Shaping a minibinder against Cas2

The target is the bacterial CRISPR-associated endoribonuclease Cas2: MFVVVSYDIPEDKRRTKIHNTLKSYGQWMQYSLFECDLTDTQYAKLRSRLSKLIKPQEDSVRFYFLCACCKGKVERIGGEMPRNDTMFFI

The starting design is a helical minibinder of 92 residues: SNYVEGMTPEEIVAELDALVAEAYALIGEAEEVLKNPDLPKELRKKMVKEYIDALTDVVAKLHDLASRSGMDARYDPVIEEIQDALFALVDS

The site on Cas2 is mostly helical, with Thr16, Lys17, Asn20, Thr21, Lys23, Ser24 and Tyr25 along one stretch and Gln42, Lys45 and Arg49 along another. Loop residues Gly26, Asp85 and Ile90 complete it. Every structure and binding outcome described here comes from prediction, with nothing measured. Swaps are always in the binder, and each variant is made from the current lead and compared with it. The first lead is the starting design, which the model cannot place on Cas2 with confidence.

Variant 1. Helix 3 takes Leu86 to Glu, Val90 to Ala and Asp91 to Tyr, at positions with no known partners as yet. The variant is a poorer predicted binder, and the starting design stays. Its placement is also uncertain, so there are no contacts to explain the decline.

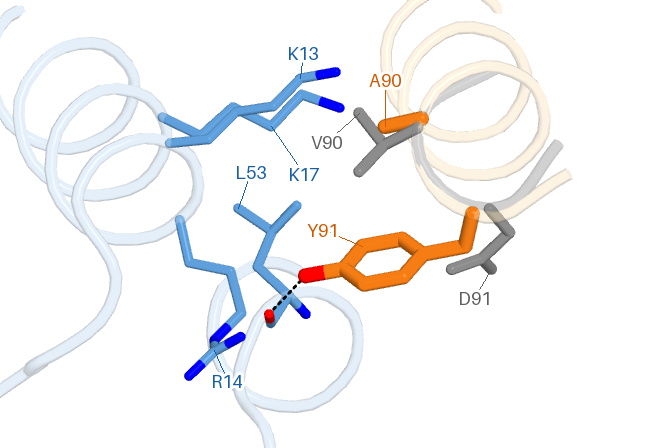
Asp91 to Tyr and Val90 to Ala near target Lys13, Arg14, Lys17 and Leu53, with the old binder laid onto the new pose (old side chains gray, new ones orange, target residues blue). These views use one predicted model apiece and draw its polar contacts as dashes; the discussion ignores those that don't recur across predictions.

Variant 2. The swaps are Asp53 to Ser and Thr56 to Ala, in helix 2 of the still unplaced binder. Predicted binding is much stronger, and this becomes the current lead. A defined pose appears, with Ser53 grazing target Asn20 and Ala56 resting against target Asn20 and Lys23. The smaller side chains probably let the helices draw close, though the two swaps cannot be credited separately.

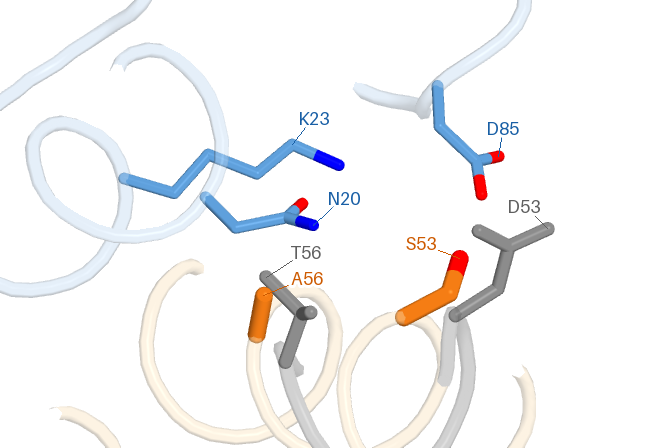
Thr56 to Ala and Asp53 to Ser, with target Asn20, Lys23 and Asp85.

Variant 3. This combines Ile52 to Tyr, Asp84 to Glu and Val90 to Glu. In the lead, Ile52 lies against target Asn20, Asp84 forms salt bridges with target Lys45 and Arg49, and Val90 meets target Lys17 and Leu53. The modelled interface deteriorates sharply, leaving no reliable pose. Tyrosine may be too bulky, and glutamate keeps the charge at 84 but changes its reach.

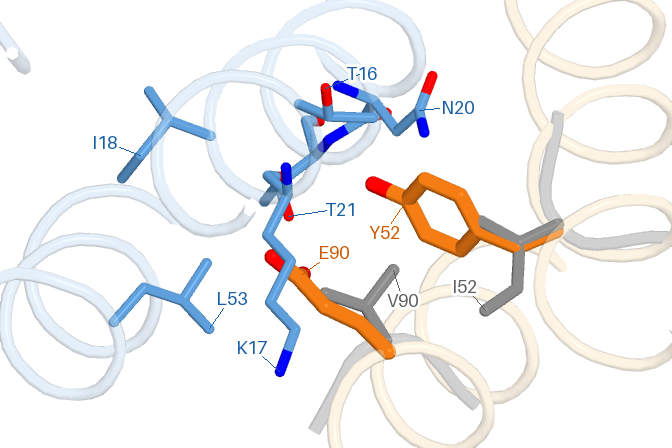
Val90 to Glu and Ile52 to Tyr, overlaid on the earlier pose near target Lys17, Asn20, Thr21 and Leu53.

Variant 4. Ile52 to Leu alters the same contact with target Asn20. It comes with Asp76 to Ala and Asp91 to Asn, whose aspartates brush target Gln42 and target Lys52 and Leu53, respectively. Predicted binding is far weaker, and the placement becomes uncertain. Isoleucine's particular branching may matter, or removing acids may lessen attraction to a basic surface.

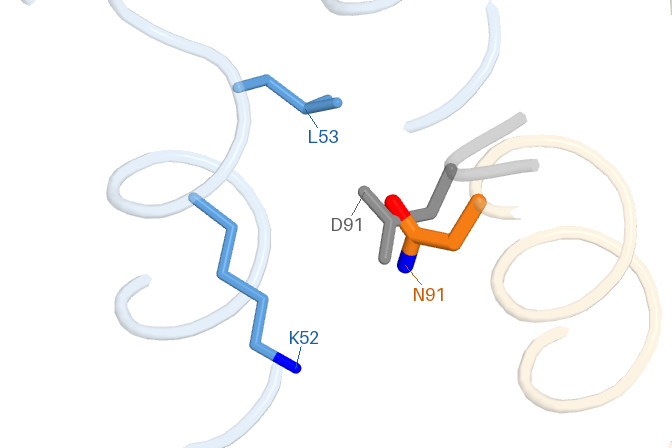
Asp91 to Asn, overlaid on the earlier pose beside target Lys52 and Leu53.

Variant 5. Helix 2 receives Ile52 to Met, Val59 to Ala and His63 to Ile. Ile52 touches target Asn20, Val59 sits against target Ser24, and His63 skims target Ser24, Tyr25 and Gln27. The result is a much poorer predicted binder with no settled position. Alanine could leave a gap over target Ser24, while isoleucine at 63 offers polar neighbors no hydrogen bond.

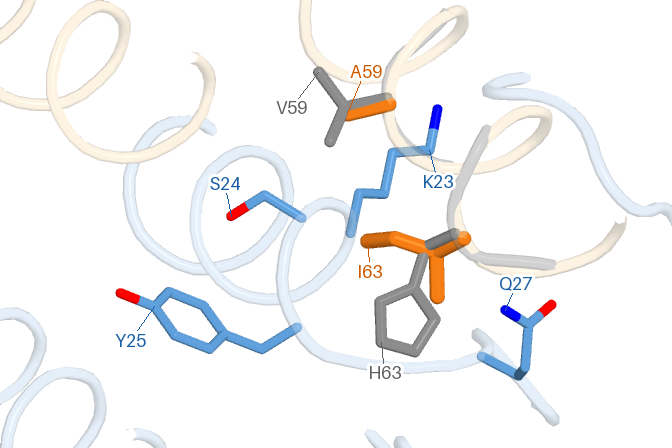
His63 to Ile and Val59 to Ala, overlaid on the earlier pose near target Lys23, Ser24, Tyr25 and Gln27.

Variant 6. The swaps are Asp64 to Leu, Gln83 to His and Ala85 to Lys. Asp64 contacts target Gln27, Gln83 lies against target Ser24 and Tyr25 and hydrogen-bonds to the Ser24 backbone, and Ala85 has no lasting partner. The modelled interface deteriorates greatly, and the pose is lost. Histidine may not reproduce glutamine's geometry, and the added positive charge may be unwelcome.

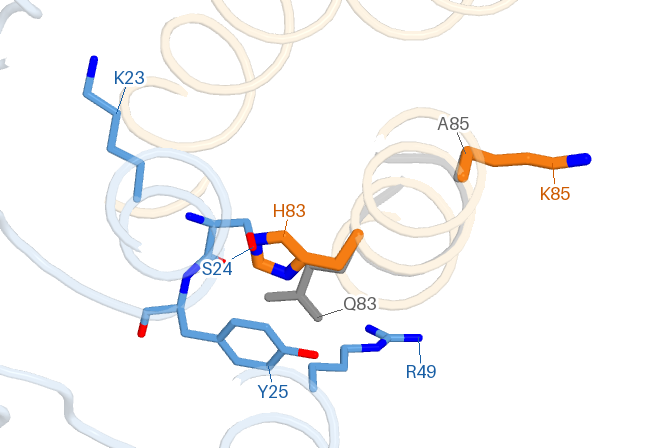
Gln83 to His and Ala85 to Lys, overlaid on the earlier pose near target Ser24, Tyr25 and Arg49.

Variant 7. Gln83 to Asp changes that same hydrogen-bonding residue, and Leu86 to Phe enlarges one that only grazes target Asn20 and Ser24. Predicted binding weakens greatly, with no dependable placement. Aspartate is shorter than glutamine and cannot donate a hydrogen bond to a backbone carbonyl, which is one plausible cause. Crowding by phenylalanine is another.

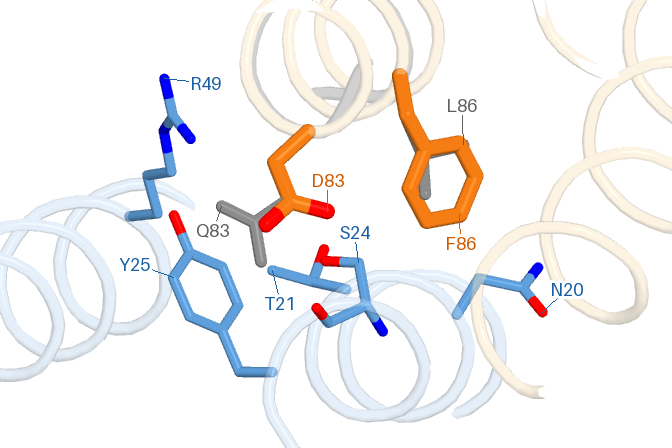
Gln83 to Asp and Leu86 to Phe, overlaid on the earlier pose near target Asn20, Ser24 and Tyr25.

Variant 8. Here the swaps are Asp64 to Glu, Arg68 to Leu and Phe87 to Tyr. Asp64 touches target Gln27, Arg68 has no regular contact, and Phe87 nestles against target Arg49, Lys52 and Leu53. This is a far poorer predicted binder, and the model cannot position it confidently. Tyrosine's hydroxyl may fit badly where the plain ring sits, although the other swaps could contribute.

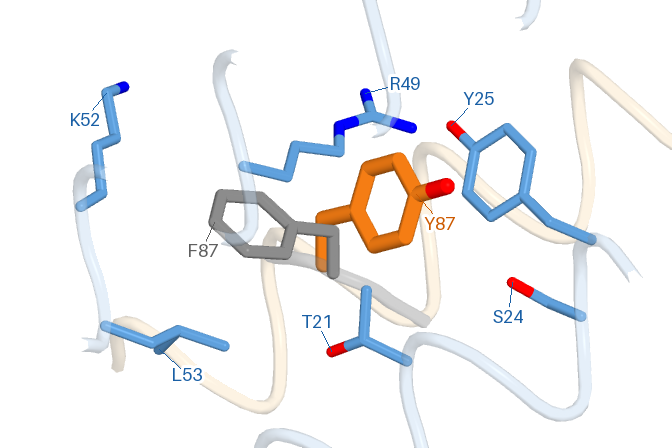
Phe87 to Tyr, overlaid on the earlier pose among target Thr21, Arg49, Lys52 and Leu53.

Variant 9. Ile52 to Tyr is paired with Val90 to Gln, replacing the residues that meet target Asn20 and target Lys17 and Leu53. The modelled interface deteriorates severely, and no trustworthy pose remains. Every variant that replaces Ile52 has fared badly, which casts suspicion on the tyrosine and leaves the effect of the glutamine open.

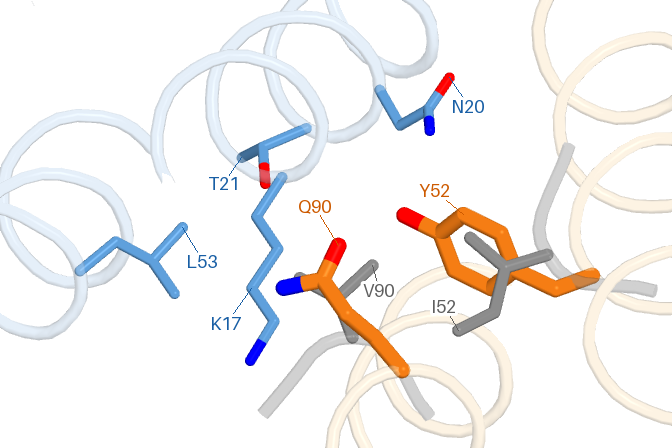
Val90 to Gln and Ile52 to Tyr, with target Lys17, Asn20, Thr21 and Leu53.

Variant 10. Helix 3 takes Glu80 to Arg, Asp84 to Ser and Leu86 to Trp. Both acids form salt bridges with target Lys45, Asp84 also pairs with target Arg49, and Leu86 lightly touches target Asn20 and Ser24. Predicted binding is much weaker, and the pose dissolves. Removing both acids and setting an arginine opposite a basic patch probably turns attraction into repulsion.

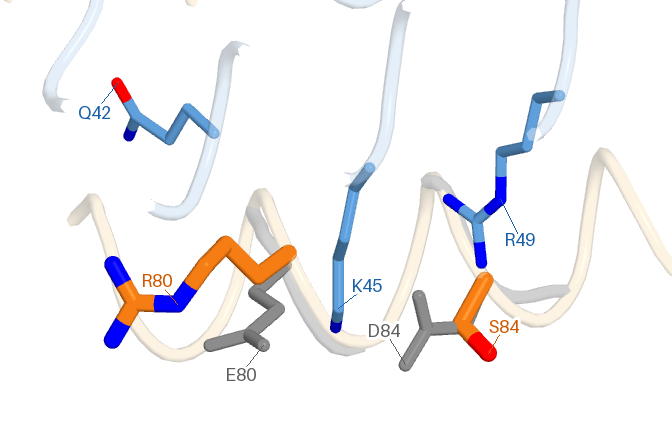
Asp84 to Ser and Glu80 to Arg, overlaid on the earlier pose near target Gln42, Lys45 and Arg49.

Variant 11. The swaps are Asp57 to Glu and Val59 to Tyr. Asp57 forms a salt bridge with target Lys23 while lying near the like-charged target Asp85, and Val59 covers target Ser24. The variant is a much poorer predicted binder, with its placement unresolved. Both side chains grow, and they may hold apart helices that need to lie close.

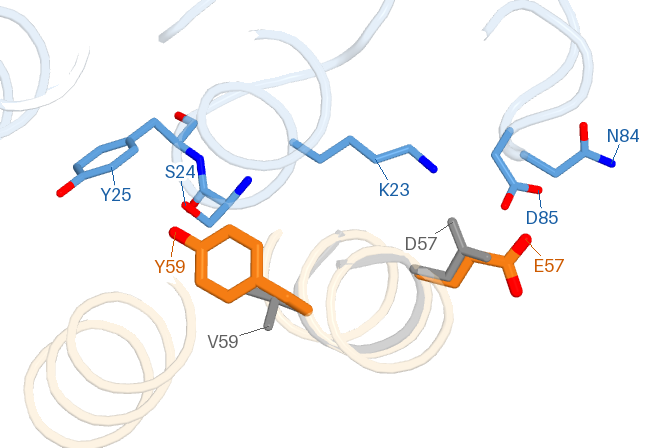
Val59 to Tyr and Asp57 to Glu, overlaid on the earlier pose near target Lys23, Ser24 and Asp85.

Variant 12. Arg68 to Lys changes a residue without a steady partner, while Phe87 to Gly removes the ring lying against target Arg49, Lys52 and Leu53. The modelled interface deteriorates sharply, and the binder has no clear position. Glycine is the likelier cause, since it gives up a broad contact surface and tends to destabilize helices.

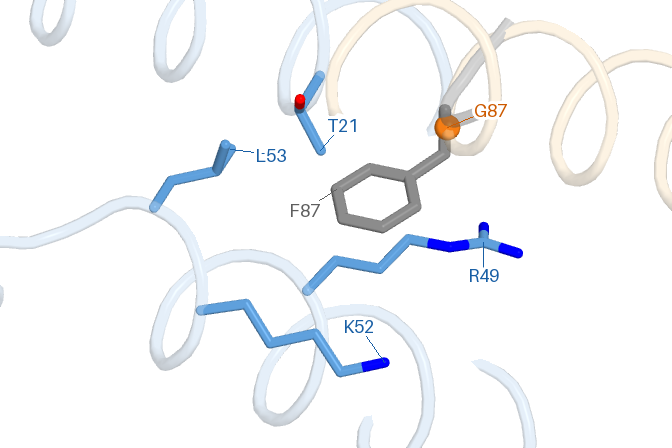
Phe87 to Gly, with target Thr21, Arg49, Lys52 and Leu53.

Variant 13. Ala60 to Ser modifies a residue that brushes target Lys23 and Gln27, and Phe87 to Ala trims the same aromatic side chain. Predicted binding is far weaker. In a shifted pose, Ser60 lies against target Lys23, and Ala87 keeps target Arg49 but no longer reaches Lys52 or Leu53. A methyl group apparently cannot stand in for the ring.

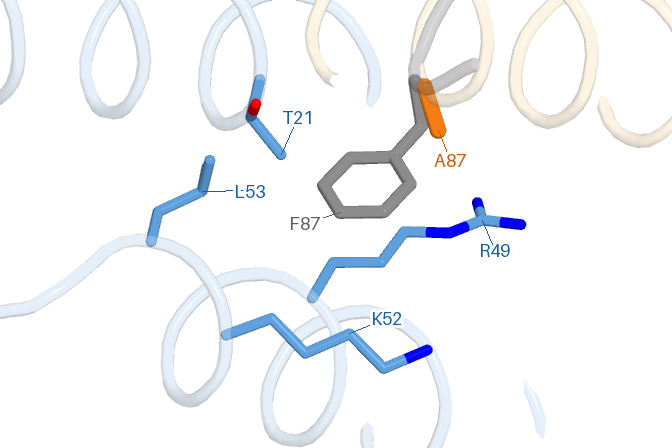
Phe87 to Ala, with target Thr21, Arg49, Lys52 and Leu53.

Variant 14. The swaps are His63 to Tyr and Gln83 to Phe. Both original residues touch target Ser24 and Tyr25, His63 lightly and Gln83 with a hydrogen bond to the Ser24 backbone. A much poorer predicted binder results, without a credible pose. Phenylalanine cannot make that bond, and two large rings may crowd this end of the target helix.

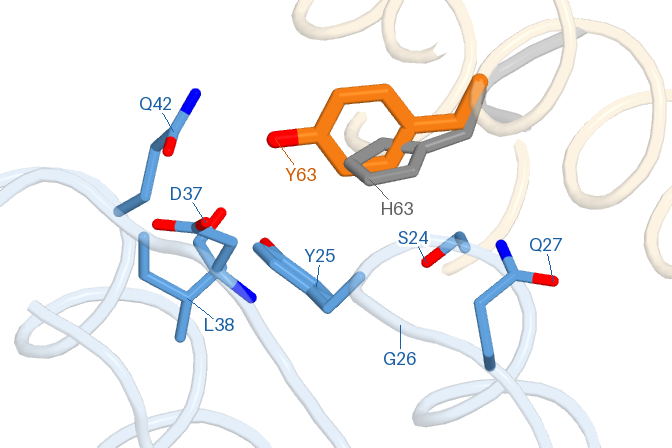
His63 to Tyr, overlaid on the earlier pose near target Ser24, Tyr25, Gly26 and Gln27.

Variant 15. Arg68 to Tyr is combined with Asp91 to His. Arg68 has no persistent contact, and Asp91 only skims target Lys52 and Leu53. Predicted binding weakens greatly, and the placement turns uncertain. Such marginal contacts do not explain so large a change, though losing an acid near basic target residues may play a part.

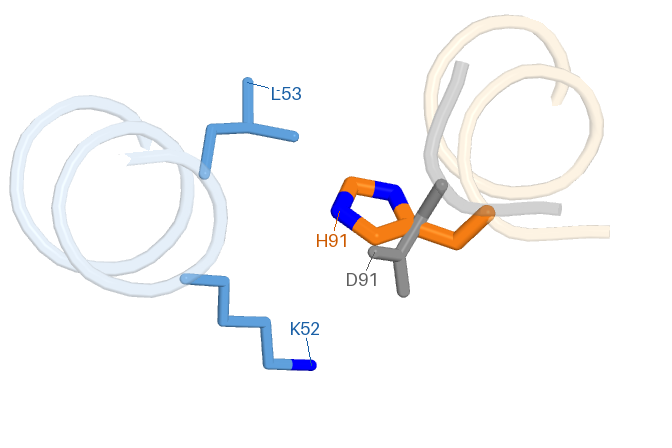
Asp91 to His, overlaid on the earlier pose beside target Lys52 and Leu53.

Variant 16. This pairs Ala60 to Tyr, at a light contact with target Lys23 and Gln27, with Arg68 to Gln, where there is no stable contact. The modelled interface deteriorates severely, leaving no firm pose. The space that accommodates alanine is probably too shallow for tyrosine.

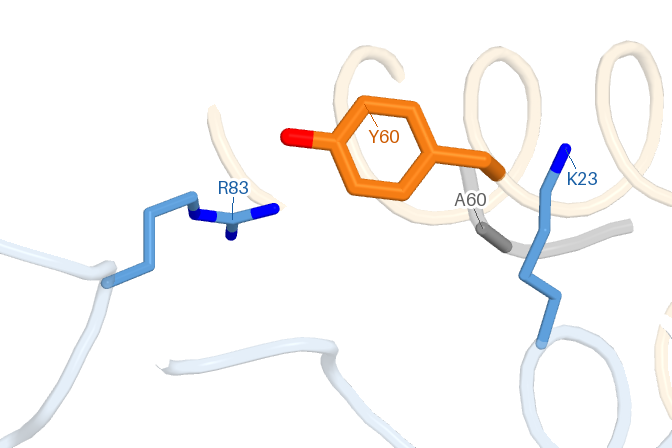
Ala60 to Tyr, with target Lys23 and Arg83.

Variant 17. The swaps are Glu29 to Gln, His63 to Arg and Val90 to Gln. Glu29, in helix 1, has no steady partner, His63 grazes target Ser24, Tyr25 and Gln27, and Val90 meets target Lys17 and Leu53. The variant is a much better predicted binder and becomes the current lead. Arg63 hydrogen-bonds to the backbone of target Ser24 and lies against Tyr25. Gln90 hydrogen-bonds to target Thr21, Arg49 and the Lys17 backbone, and its own backbone also bonds to Lys17. Gln29 still has no regular contact. As the pose shifts, binder Ser53 gains hydrogen bonds to target Lys23, and binder Lys49 reaches target Thr16. Binder Asp64 leaves target Gln27, Gln83 loses its bond to the target Ser24 backbone, and Asp84 parts from target Arg49. Long polar side chains seem to anchor both ends of the target helix, but no swap is isolated. Gln90 also appears in variant 9, so its effect evidently depends on the accompanying swaps.

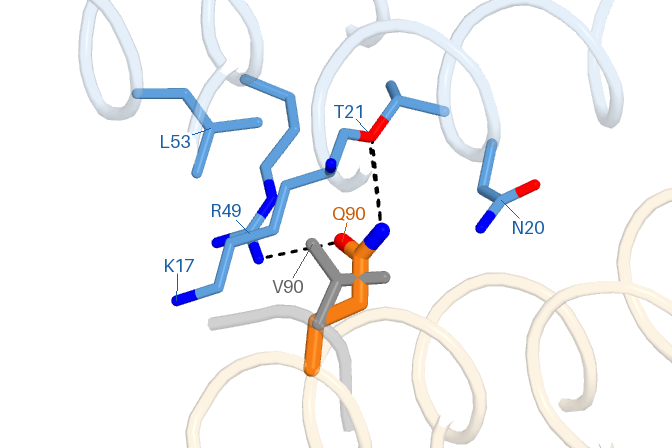
Val90 to Gln, with target Lys17, Asn20, Thr21, Arg49 and Leu53.

Variant 18. The swaps are Ser67 to Arg, Val78 to Thr and Phe87 to Asp. Only Phe87 has steady partners, now target Thr21 and Arg49. Predicted binding is weaker, and the lead stands. Arg67 forms a salt bridge and a backbone hydrogen bond with target Asp37 and touches Leu38 and Thr39. Asp87 pairs with target Arg49, while Thr78 has no partner. The pose moves, giving binder Ala60 and Arg63 new hydrogen bonds but bringing Arg63 near the like-charged target Arg49. Binder Lys49, Ala56 and Glu80 lose target Thr16, Asn20 and Lys45, respectively. The new charge pairs apparently do not repay the loss of the ring and of these contacts.

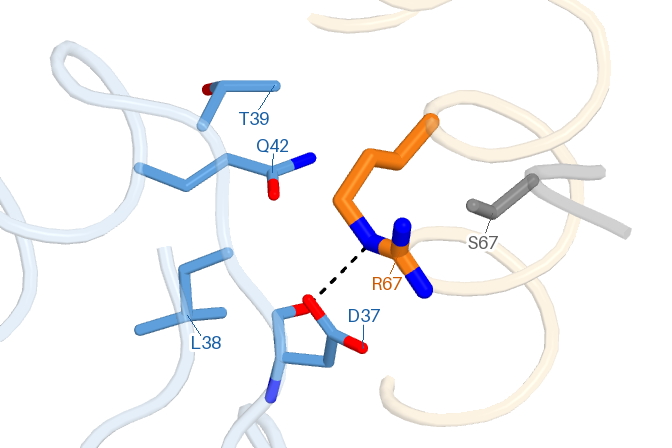
Ser67 to Arg, with target Asp37, Leu38, Thr39 and Gln42.

Variant 19. Leu86 to Ile changes a faint contact with target Ser24, and Gln90 to Phe replaces the residue bonded to target Lys17, Thr21 and Arg49. The modelled interface deteriorates greatly. Ile86 has no steady contact, and Phe90 lies against target Lys17, Asn20 and Leu53, retaining only the hydrogen bond from its own backbone. In the shifted pose, binder Glu80 trades target Lys45 for Arg49, Asp84 regains Arg49 and Phe87 reaches target Leu53, but binder Ala56 and Ala60 lift off target Ser24. Nonpolar bulk seems a poor substitute for glutamine's hydrogen bonds.

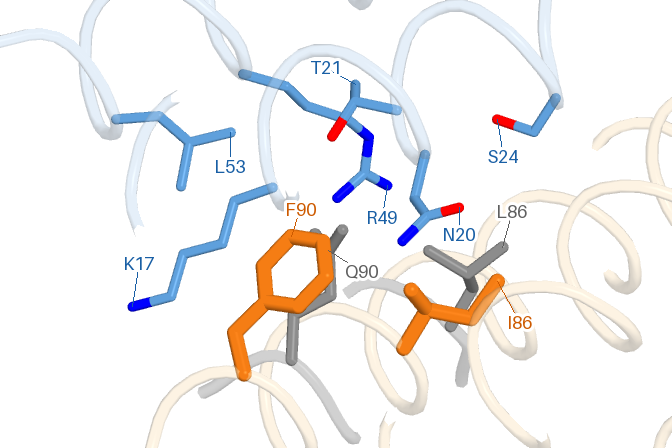
Gln90 to Phe and Leu86 to Ile, with target Lys17, Asn20, Thr21, Ser24, Arg49 and Leu53.

The best design is variant 17, a far better predicted binder than the start, with a confidently modelled interface. It carries Asp53 to Ser and Thr56 to Ala from variant 2, together with Glu29 to Gln, His63 to Arg and Val90 to Gln.

Its sequence is: SNYVEGMTPEEIVAELDALVAEAYALIGQAEEVLKNPDLPKELRKKMVKEYISALADVVAKLRDLASRSGMDARYDPVIEEIQDALFALQDS

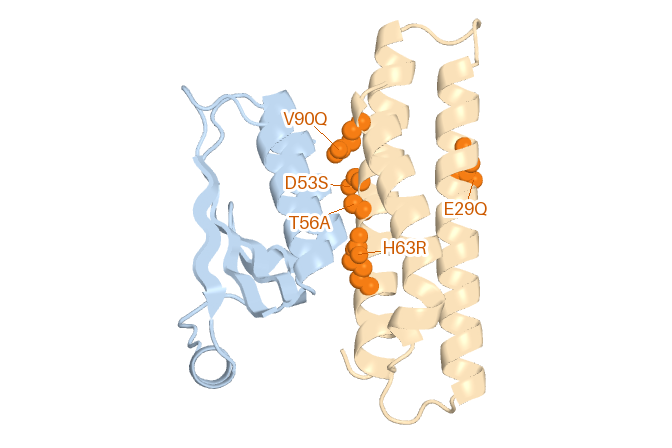
The whole final complex, with the target pale blue, the binder pale orange and side chains that differ from the start as orange spheres.

Against this target, the predictions favor a close fit of helix 2 along target Asn20, Lys23 and Ser24. That means small side chains at binder positions 53, 56 and 60, compact branched ones at Ile52 and Val59, and serine and aspartate at 53 and 57 to engage target Lys23. They also favor long polar side chains at both ends of that target helix: Arg63 and Gln83 at target Ser24 and Tyr25, and Gln90 among target Lys17, Thr21 and Arg49. Along helix 3, the preferred pattern is acids at 80 and 84 facing target Lys45, another at 91 facing target Arg49, and a plain phenylalanine ring at 87 against target Thr21 and Arg49.

The predictions disfavor aromatic bulk at binder positions 52, 59, 60, 63, 83 and 90, removal of the helix 3 acids, and replacement of Phe87, even by a residue that gains a salt bridge. Because every variant combines swaps, these preferences are inferences from groups of changes.